# Side-chain requirements of an antibody interface with PurS

The target was the PurS subunit of phosphoribosylformylglycinamidine synthase, a purine biosynthesis enzyme, from an unclassified Synechococcus. The site comprised a highly charged helix, neighbouring strands and nearby loops.

Target sequence: MPRFHARVLVSLRPSVLDPAGEATRAASSRLGVEGVNRLRIGKAVELEIEAADADTARSRVELLSDRLLANPVIENWEMELSEIPANGTGQSA

Starting antibody Fv: VH: EVQLQQSGPELVKPGASVKMSCKASGYIFTSYTLHWVKQKPGQGLEWIGYIDPLSGKTKYNEKFKGKATLTSDKSSSTAYMELSSLASEDSAVYYCARFLKARGFLYWGQGTLVTVSA VL: NIMMTQSPSSLAVSAGEKVTMSCKSSQSLYNSDWKSDSLAWYQQKPGQSPKLLIYWASERYSGVPDRFTGSGSGTDFTLTISSVQAEDLAVYYCHQSGDGHTFGGGTKLEIK

A model of the two together, with the target as the first chain:
């Protein structure tokens, strides 16, 4: 069965307050890093999935992202998908 | 931000072919399928087909088999559609759009106007 | 192939009025994995690309005003605009993604 690697990037919608991001921005100024005017924090979720084809893999990663990995009311998500080669699977990624 | 930038308008003769492009930016090109949609002036939307840039797989609406050919170039993040044996009924705006099962067609190109004129 | 039928083909209403438009599919659009119907609604204003309003039959996309409501299931779907505004002048399309992709013929909304 083909194997796929997915990365799902989850971030707060621009209109949603990000207290952790602002706290980190303030800390960067105290560290002496100038010019950071806006800082937003998100998460990256890495996963591997077996599926018959790329269409099925996408549908399943989308379902996982929209129902479990992100809260779609306050977060956006974007996925990245690649196929893990059948031969030499320890060499991919 | 996700953007789909399409090539400019085309004025072509009956019987000729035309190839238009859709350049994707703001996301990993191979992660999503790119679809093409036809709209004749003053008329509705008609799905043509898609290409999967990851595998090169294509799927076509039966109506457009033999008319449209979909290709892509991973190195330039660009999808292409070629229309062959052009006739007056092929005069339309052609859109590319990125499909997500979670959301449908959220991102659309600006459209490419094709005018077939004797 | 799944056929999509929209009605009416056009209508004209005064600002502030409630509008409903219908979309019917020749087969059920229910997706058992998503537990929802593979049906979306798009707005296309003159000279513009289509714009997503509603996905999965009833989910409003971010930034879409709450006067737009999608409802229905299976084969029968409705888009409702509770209080039409002048900016709602557009053609509205339904779209199925259950098997291939099919758009309805569109409903043109005009504001008197």

All structures and outcomes were computed by a predictive model, not measured in an assay. Numbering is sequential along each chain; binder residues are marked heavy or light, and unmarked residues belong to the target. Each trial modified the current lead, initially the starting Fv.

## Trial 1: CDR-H1

With heavy Ser31Asn, the binder was predicted to bind more weakly than the starting design. Asparagine kept serine's contacts with Arg58, Glu80 and Leu81 and added a hydrogen bond to the Met79 backbone. However, heavy Tyr32 and heavy Arg98 both lost Glu78, suggesting that the larger side chain disturbed its neighbours.

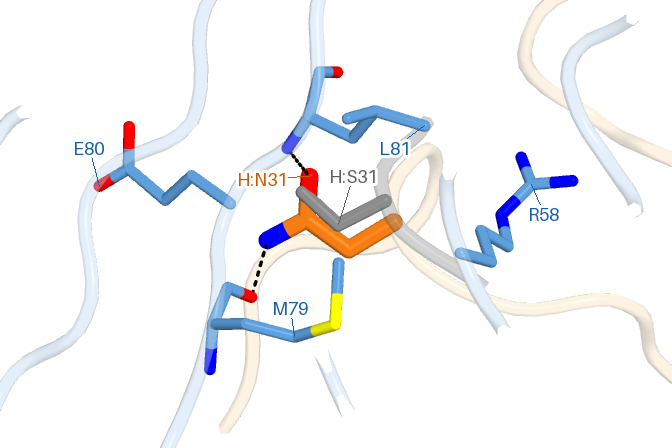
Heavy Ser31Asn beside target Arg58, Met79, Glu80 and Leu81, with the old side chain gray, the new one orange and target residues blue. These views use one predicted model apiece and draw its polar contacts as dashes; only those that persist from model to model count as bonds in the text.

## Trial 2: CDR-H1, H2, H3 and L1

For heavy Tyr32Glu, heavy Leu54Met, heavy Lys101Arg and light Trp34Asp, predicted binding worsened greatly. No reliable complex emerged. Heavy Tyr32 had lain against Glu78 and Met79, and light Trp34 against Glu62, Leu63 and Asp66. Replacing these rings with carboxylates near acidic residues was plausibly costly, although no substitution was isolated.

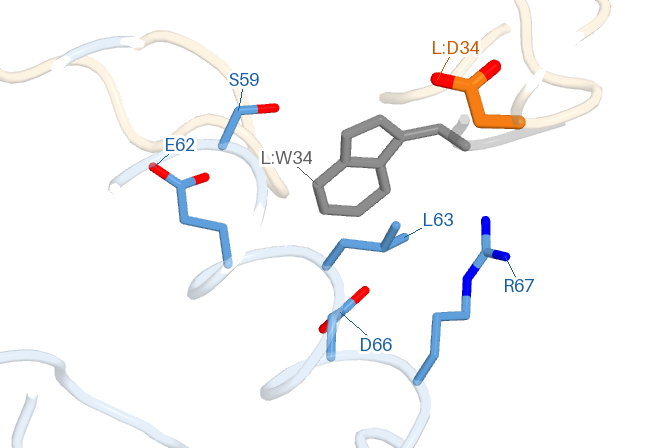
Light Trp34Asp, laid onto the lead's pose, near target Glu62, Leu63, Asp66 and Arg67.

## Trial 3: CDR-H1, H3 and L1

The mutant carrying heavy Ser31Asp, Arg98Val and Arg103Lys with light Asp33Leu was expected to bind far less avidly than the current lead. Its placement was uncertain. Valine could not reproduce the salt bridge from heavy Arg98 to Glu78, and heavy Asp31 would have brought negative charge near Glu80; either may have contributed.

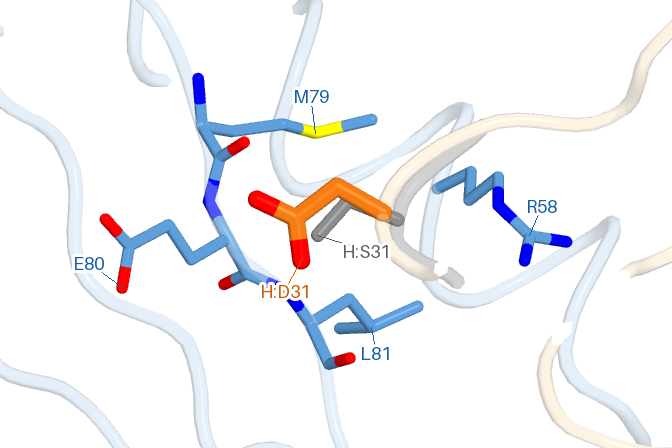
Heavy Ser31Asp, superimposed on the lead's pose, near target Arg58, Glu80 and Leu81.

## Trial 4: CDR-H2 and H3

Introducing heavy Tyr50Asn, Leu100Phe and Lys101Arg left predicted affinity about unchanged, and the lead was retained. Heavy Phe100 rested against Glu62 and Trp77 as leucine had, while heavy Arg101 gained contact with Ser59. Asp55 lost its bonds to heavy positions 50 and 57, so gains and losses may have cancelled.

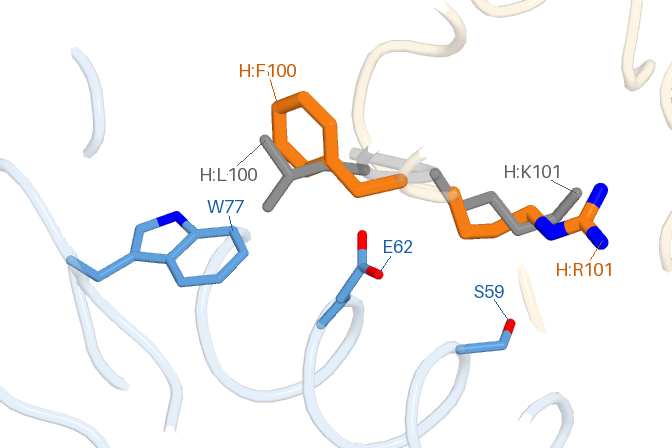
Heavy Leu100Phe and Lys101Arg beside target Ser59, Glu62 and Trp77.

## Trial 5: CDR-H2

Modelled binding after heavy Asp52Tyr was on par with that of the current lead, which stayed. Aspartate had paired with Arg58 while lying near the like-charged Asp55. Tyrosine packed against both and Ala54, and heavy Ser31 lost its bond to Arg58. New packing and relief of repulsion apparently offset the lost bonds.

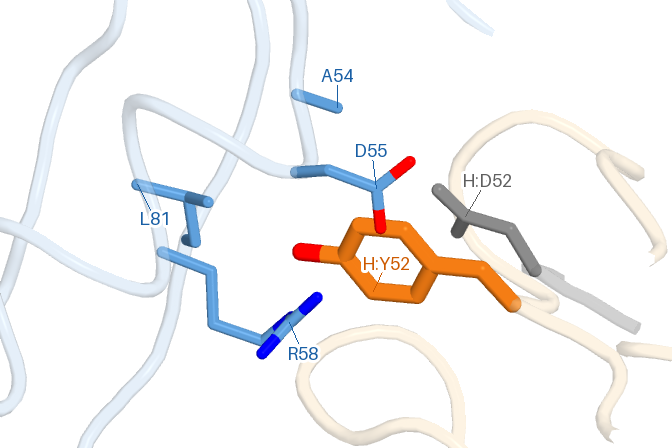
Heavy Asp52Tyr beside target Ala54, Asp55 and Arg58.

## Trial 6: CDR-H2, H3, L1 and L2

Heavy Lys57Val and Arg98Ile with light Asp33Gly and Ser62Arg were classed as strongly affinity-reducing in the prediction. The model found no dependable arrangement. The heavy substitutions removed the charges that had paired with Asp55 and Glu78, while light Arg62 put a positive charge where serine had hydrogen-bonded to Arg13. Their individual costs remained unknown.

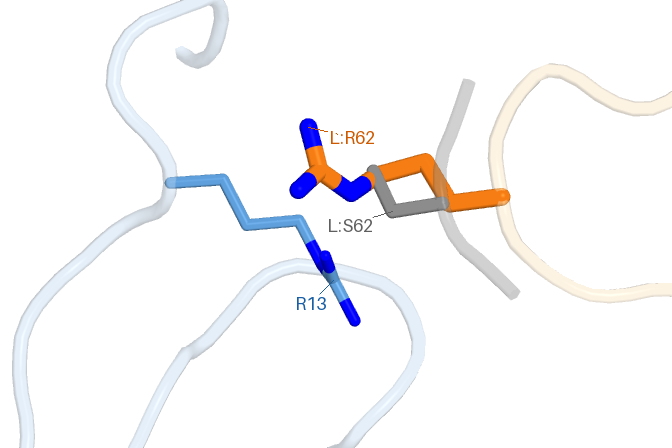
Light Ser62Arg near target Arg13.

## Trial 7: CDR-H3, L1 and L2

With heavy Leu100Ser, light Asp33Glu and light Glu59Asn, the binder was predicted to bind more strongly and became the current lead. Heavy Ser100 exchanged packing on Glu62 and Trp77 for a hydrogen bond to Glu62, plausibly suiting that carboxylate better. The longer light Glu33 grazed Ser59, Arg60 and Leu63, while light Asn59 made no lasting contact. Light Trp34 gained a hydrogen bond to Ser59 but left Asp66. Credit could not be divided among the substitutions.

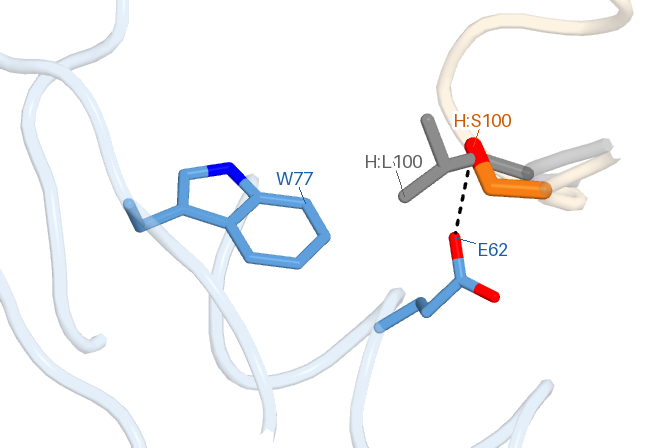
Heavy Leu100Ser beside target Glu62 and Trp77.

## Trial 8: CDR-H2

For heavy Leu54Pro, predicted binding worsened. Leucine had only brushed the surface around Arg58 and Leu81, and proline made no persistent contact. Hydrogen bonds from heavy Thr30 to Arg58 and heavy Ser31 to Met79 also disappeared, perhaps because proline's constrained backbone shifted the adjacent loop.

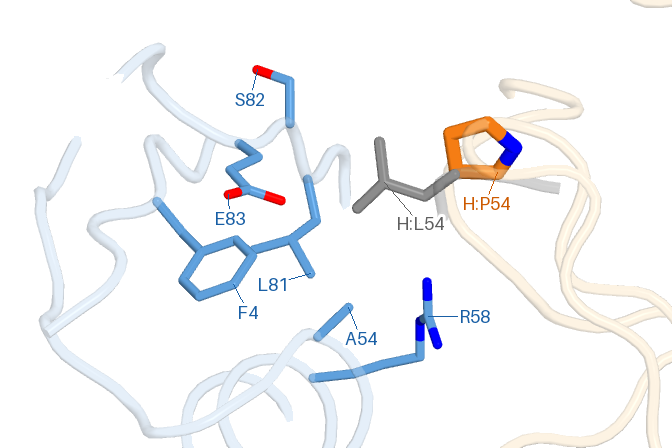
Heavy Leu54Pro near target Ala54, Arg58, Leu81, Ser82 and Glu83.

## Trial 9: CDR-H3

The heavy Lys101Tyr mutant was expected to bind more avidly and was carried forward. Lysine had contributed only a backbone hydrogen bond to Glu62. Tyrosine kept it and lay along the helix against Asp55, Arg58, Ser59 and Glu62. This broad packing probably outweighed the Glu62 contacts lost by heavy Ser100 and heavy Ala102.

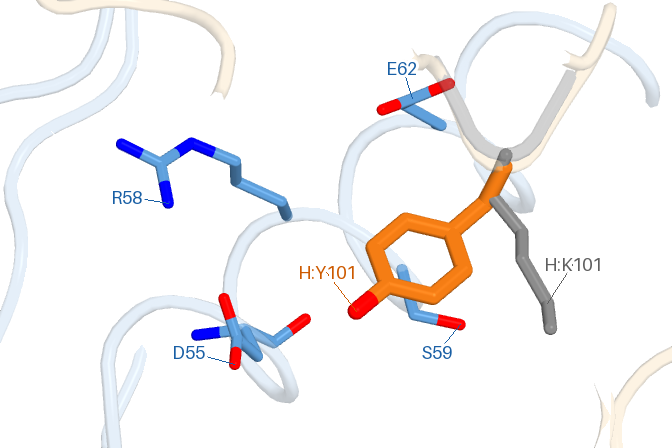
Heavy Lys101Tyr beside target Asp55, Arg58, Ser59 and Glu62.

## Trial 10: CDR-H1, H3 and L1

Introducing heavy Thr33Gln, heavy Arg103Asn and light Glu33Asp sharply decreased predicted affinity. Heavy Gln33 gained a hydrogen bond to Asp55, and light Asp33 preserved the salt bridge that glutamate had by then formed with Arg60. Neutral heavy Asn103 lost arginine's salt bridge to Asp66, the likeliest cause, though it was not tested alone.

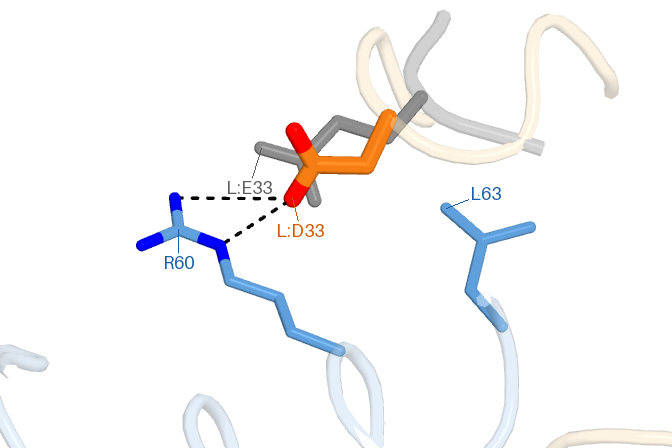
Light Glu33Asp beside target Arg60 and Leu63.

## Trial 11: CDR-H1 and H3

Modelled binding after heavy Thr33Ser, Ser100Arg and Tyr101Lys was worse than that of the current lead. Heavy position 33 remained peripheral, and heavy Arg100 gained packing on Glu62 and Trp77 and a salt bridge to Glu78. Heavy Lys101, however, packed only against Ser59. Consistent with trial 9, losing the ring probably outweighed those gains.

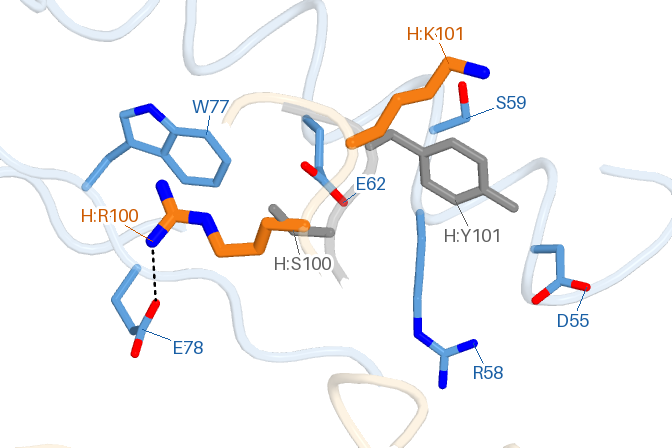
Heavy Tyr101Lys and Ser100Arg near target Arg58, Ser59, Glu62, Trp77 and Glu78.

## Trial 12: CDR-H1, H3, L1 and L2

Heavy Tyr32Asp and Tyr101Leu with light Trp34Phe and Ser62Arg were predicted to be strongly affinity-reducing. No trustworthy complex was obtained. Three aromatic contacts had changed together, one at Met79 and two along the helix. Light Phe34 remained aromatic but lacked the indole NH with which tryptophan could bond to Ser59.

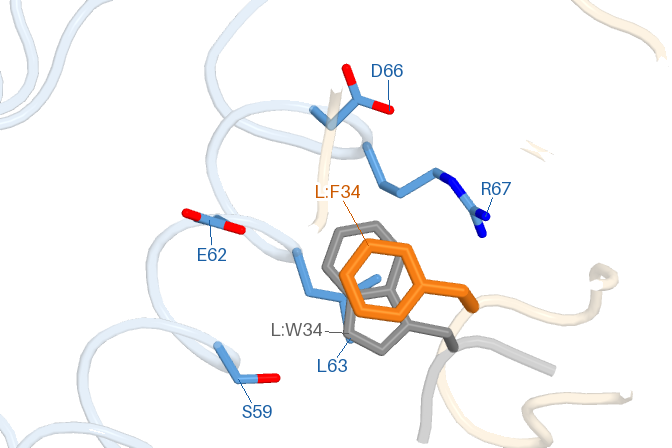
Light Trp34Phe near target Ser59, Glu62, Leu63 and Arg67.

## Trial 13: CDR-H1

With heavy Tyr32Asp alone, the binder was predicted to bind more weakly than the current lead. Packing against Met79 gave way to a carboxylate near Glu62, a presumably repulsive pairing. The decline was smaller than in trial 12, implicating the other substitutions there as well.

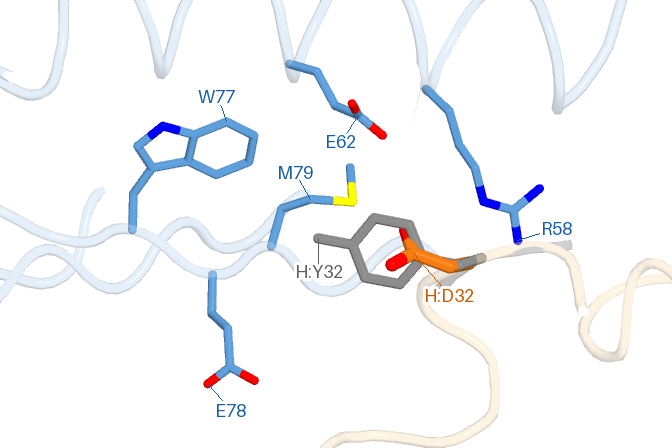
Heavy Tyr32Asp near target Glu62, Glu78 and Met79.

## Trial 14: CDR-H3 and L1

For heavy Ser100His, heavy Ala102His and light Glu33Tyr, predicted binding worsened greatly. The model could not settle on an orientation. Heavy Ala102 had packed on Trp77 with its backbone bonded to Glu62, so histidine may have crowded that space. Light Tyr33 also lacked the charge that had paired with Arg60.

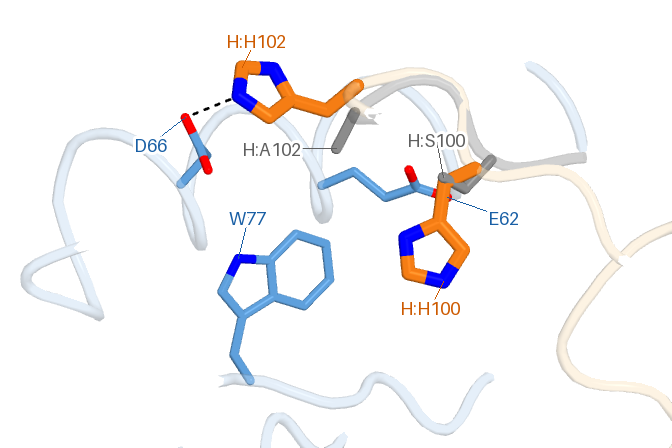
Heavy Ala102His and Ser100His near target Glu62, Asp66 and Trp77.

## Trial 15: CDR-H3 and L1

The mutant carrying heavy Gly104Ala with light Asn31Asp and Trp34Leu was expected to bind far less avidly. Its binding mode was unresolved. Of the three original residues, only light Trp34 had steadily engaged the target, at Ser59, Glu62, Leu63 and Arg67. Losing its broad ring was the simplest explanation, although the others could have altered loop shape.

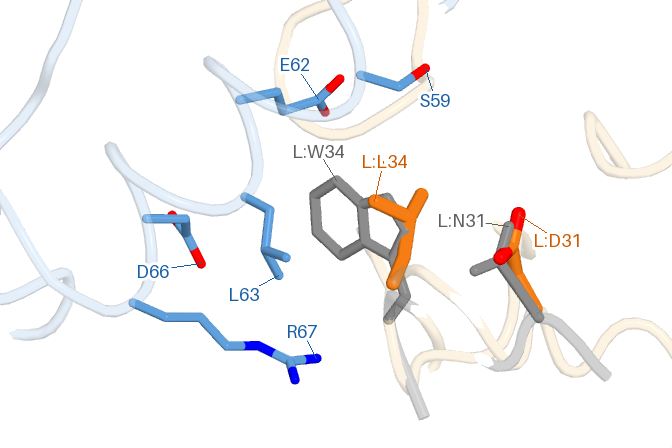
Light Trp34Leu and Asn31Asp, shown with target Ser59, Glu62, Leu63 and Arg67.

## Trial 16: CDR-H1

Introducing heavy Tyr32Leu decreased predicted affinity. Leucine lost the packing on Met79 and merely skimmed Arg58 and Glu62. Since both a charged and a hydrophobic replacement fared worse, the position appeared to need tyrosine's reach, ring or hydroxyl.

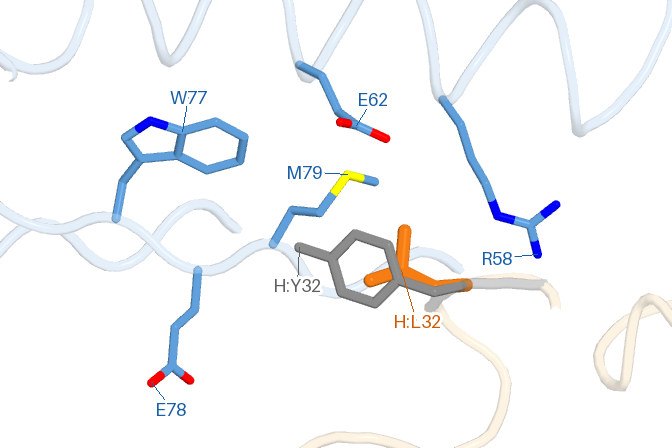
Heavy Tyr32Leu near target Arg58, Glu62 and Met79.

## Trial 17: CDR-H1, L1 and L3

Modelled binding after heavy Ile28Val and Leu34Ile with light Ser38Ala and Gly98Leu was better than that of the current lead, and all four were kept. Heavy Val28 packed on Glu80 as isoleucine had, and the other positions made no sustained target contact. Heavy Tyr32 regained packing on Glu78, hinting at altered loop support, but the contacts did not clearly explain the gain.

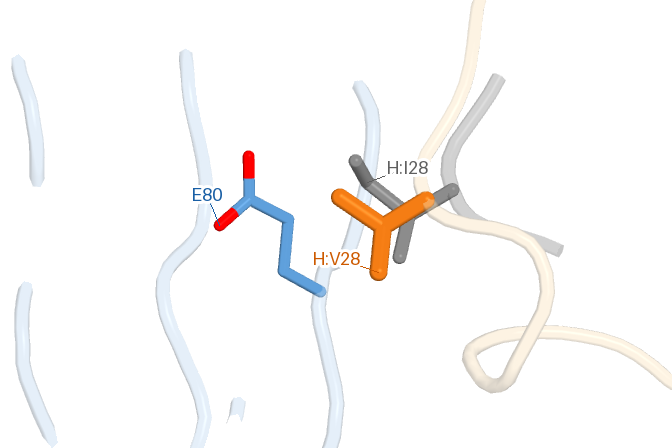
Heavy Ile28Val beside target Glu80.

## The resulting design

The best design combined the substitutions of trials 7, 9 and 17. It was predicted to bind far better than the starting Fv, through a confidently modelled interface.

Final sequence: VH: EVQLQQSGPELVKPGASVKMSCKASGYVFTSYTIHWVKQKPGQGLEWIGYIDPLSGKTKYNEKFKGKATLTSDKSSSTAYMELSSLASEDSAVYYCARFSYARGFLYWGQGTLVTVSA VL: NIMMTQSPSSLAVSAGEKVTMSCKSSQSLYNSEWKSDALAWYQQKPGQSPKLLIYWASNRYSGVPDRFTGSGSGTDFTLTISSVQAEDLAVYYCHQSLDGHTFGGGTKLEIK

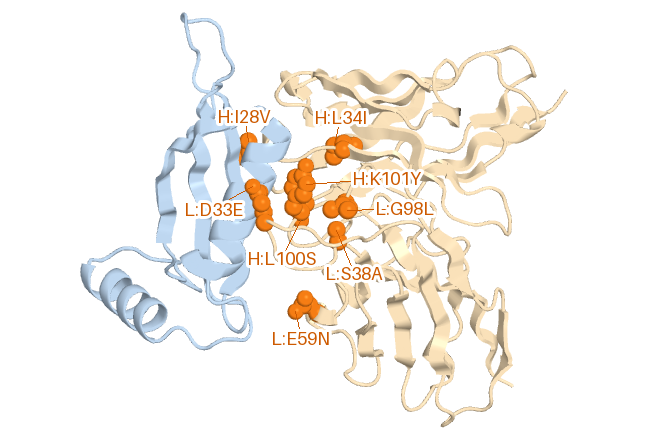
The final complex, with the target pale blue, the binder pale orange and side chains differing from the start as orange spheres.

## What the predictions favored

The predictions favored aromatic side chains laid across the site. Single substitutions supported tyrosine at heavy 101, along the helix, and at heavy 32, against Glu78 and Met79. Tryptophan at light 34 was supported less directly, since every replacement came with other changes.

Complementary charges surrounded these rings: heavy Lys57 with Asp55, heavy Arg98 with Glu78, heavy Arg103 with Asp66, and light Glu33 with Arg60. Variants replacing either arginine fared far worse, though always in combination. Small residues appeared to suit heavy 31 and 102, which lay close enough for backbone hydrogen bonds, whereas heavy 52 accepted aspartate or tyrosine.

The changes to avoid were aspartate or leucine at heavy 32, asparagine at heavy 31, proline at heavy 54 and, more tentatively, any loss of light Trp34 or the two arginines.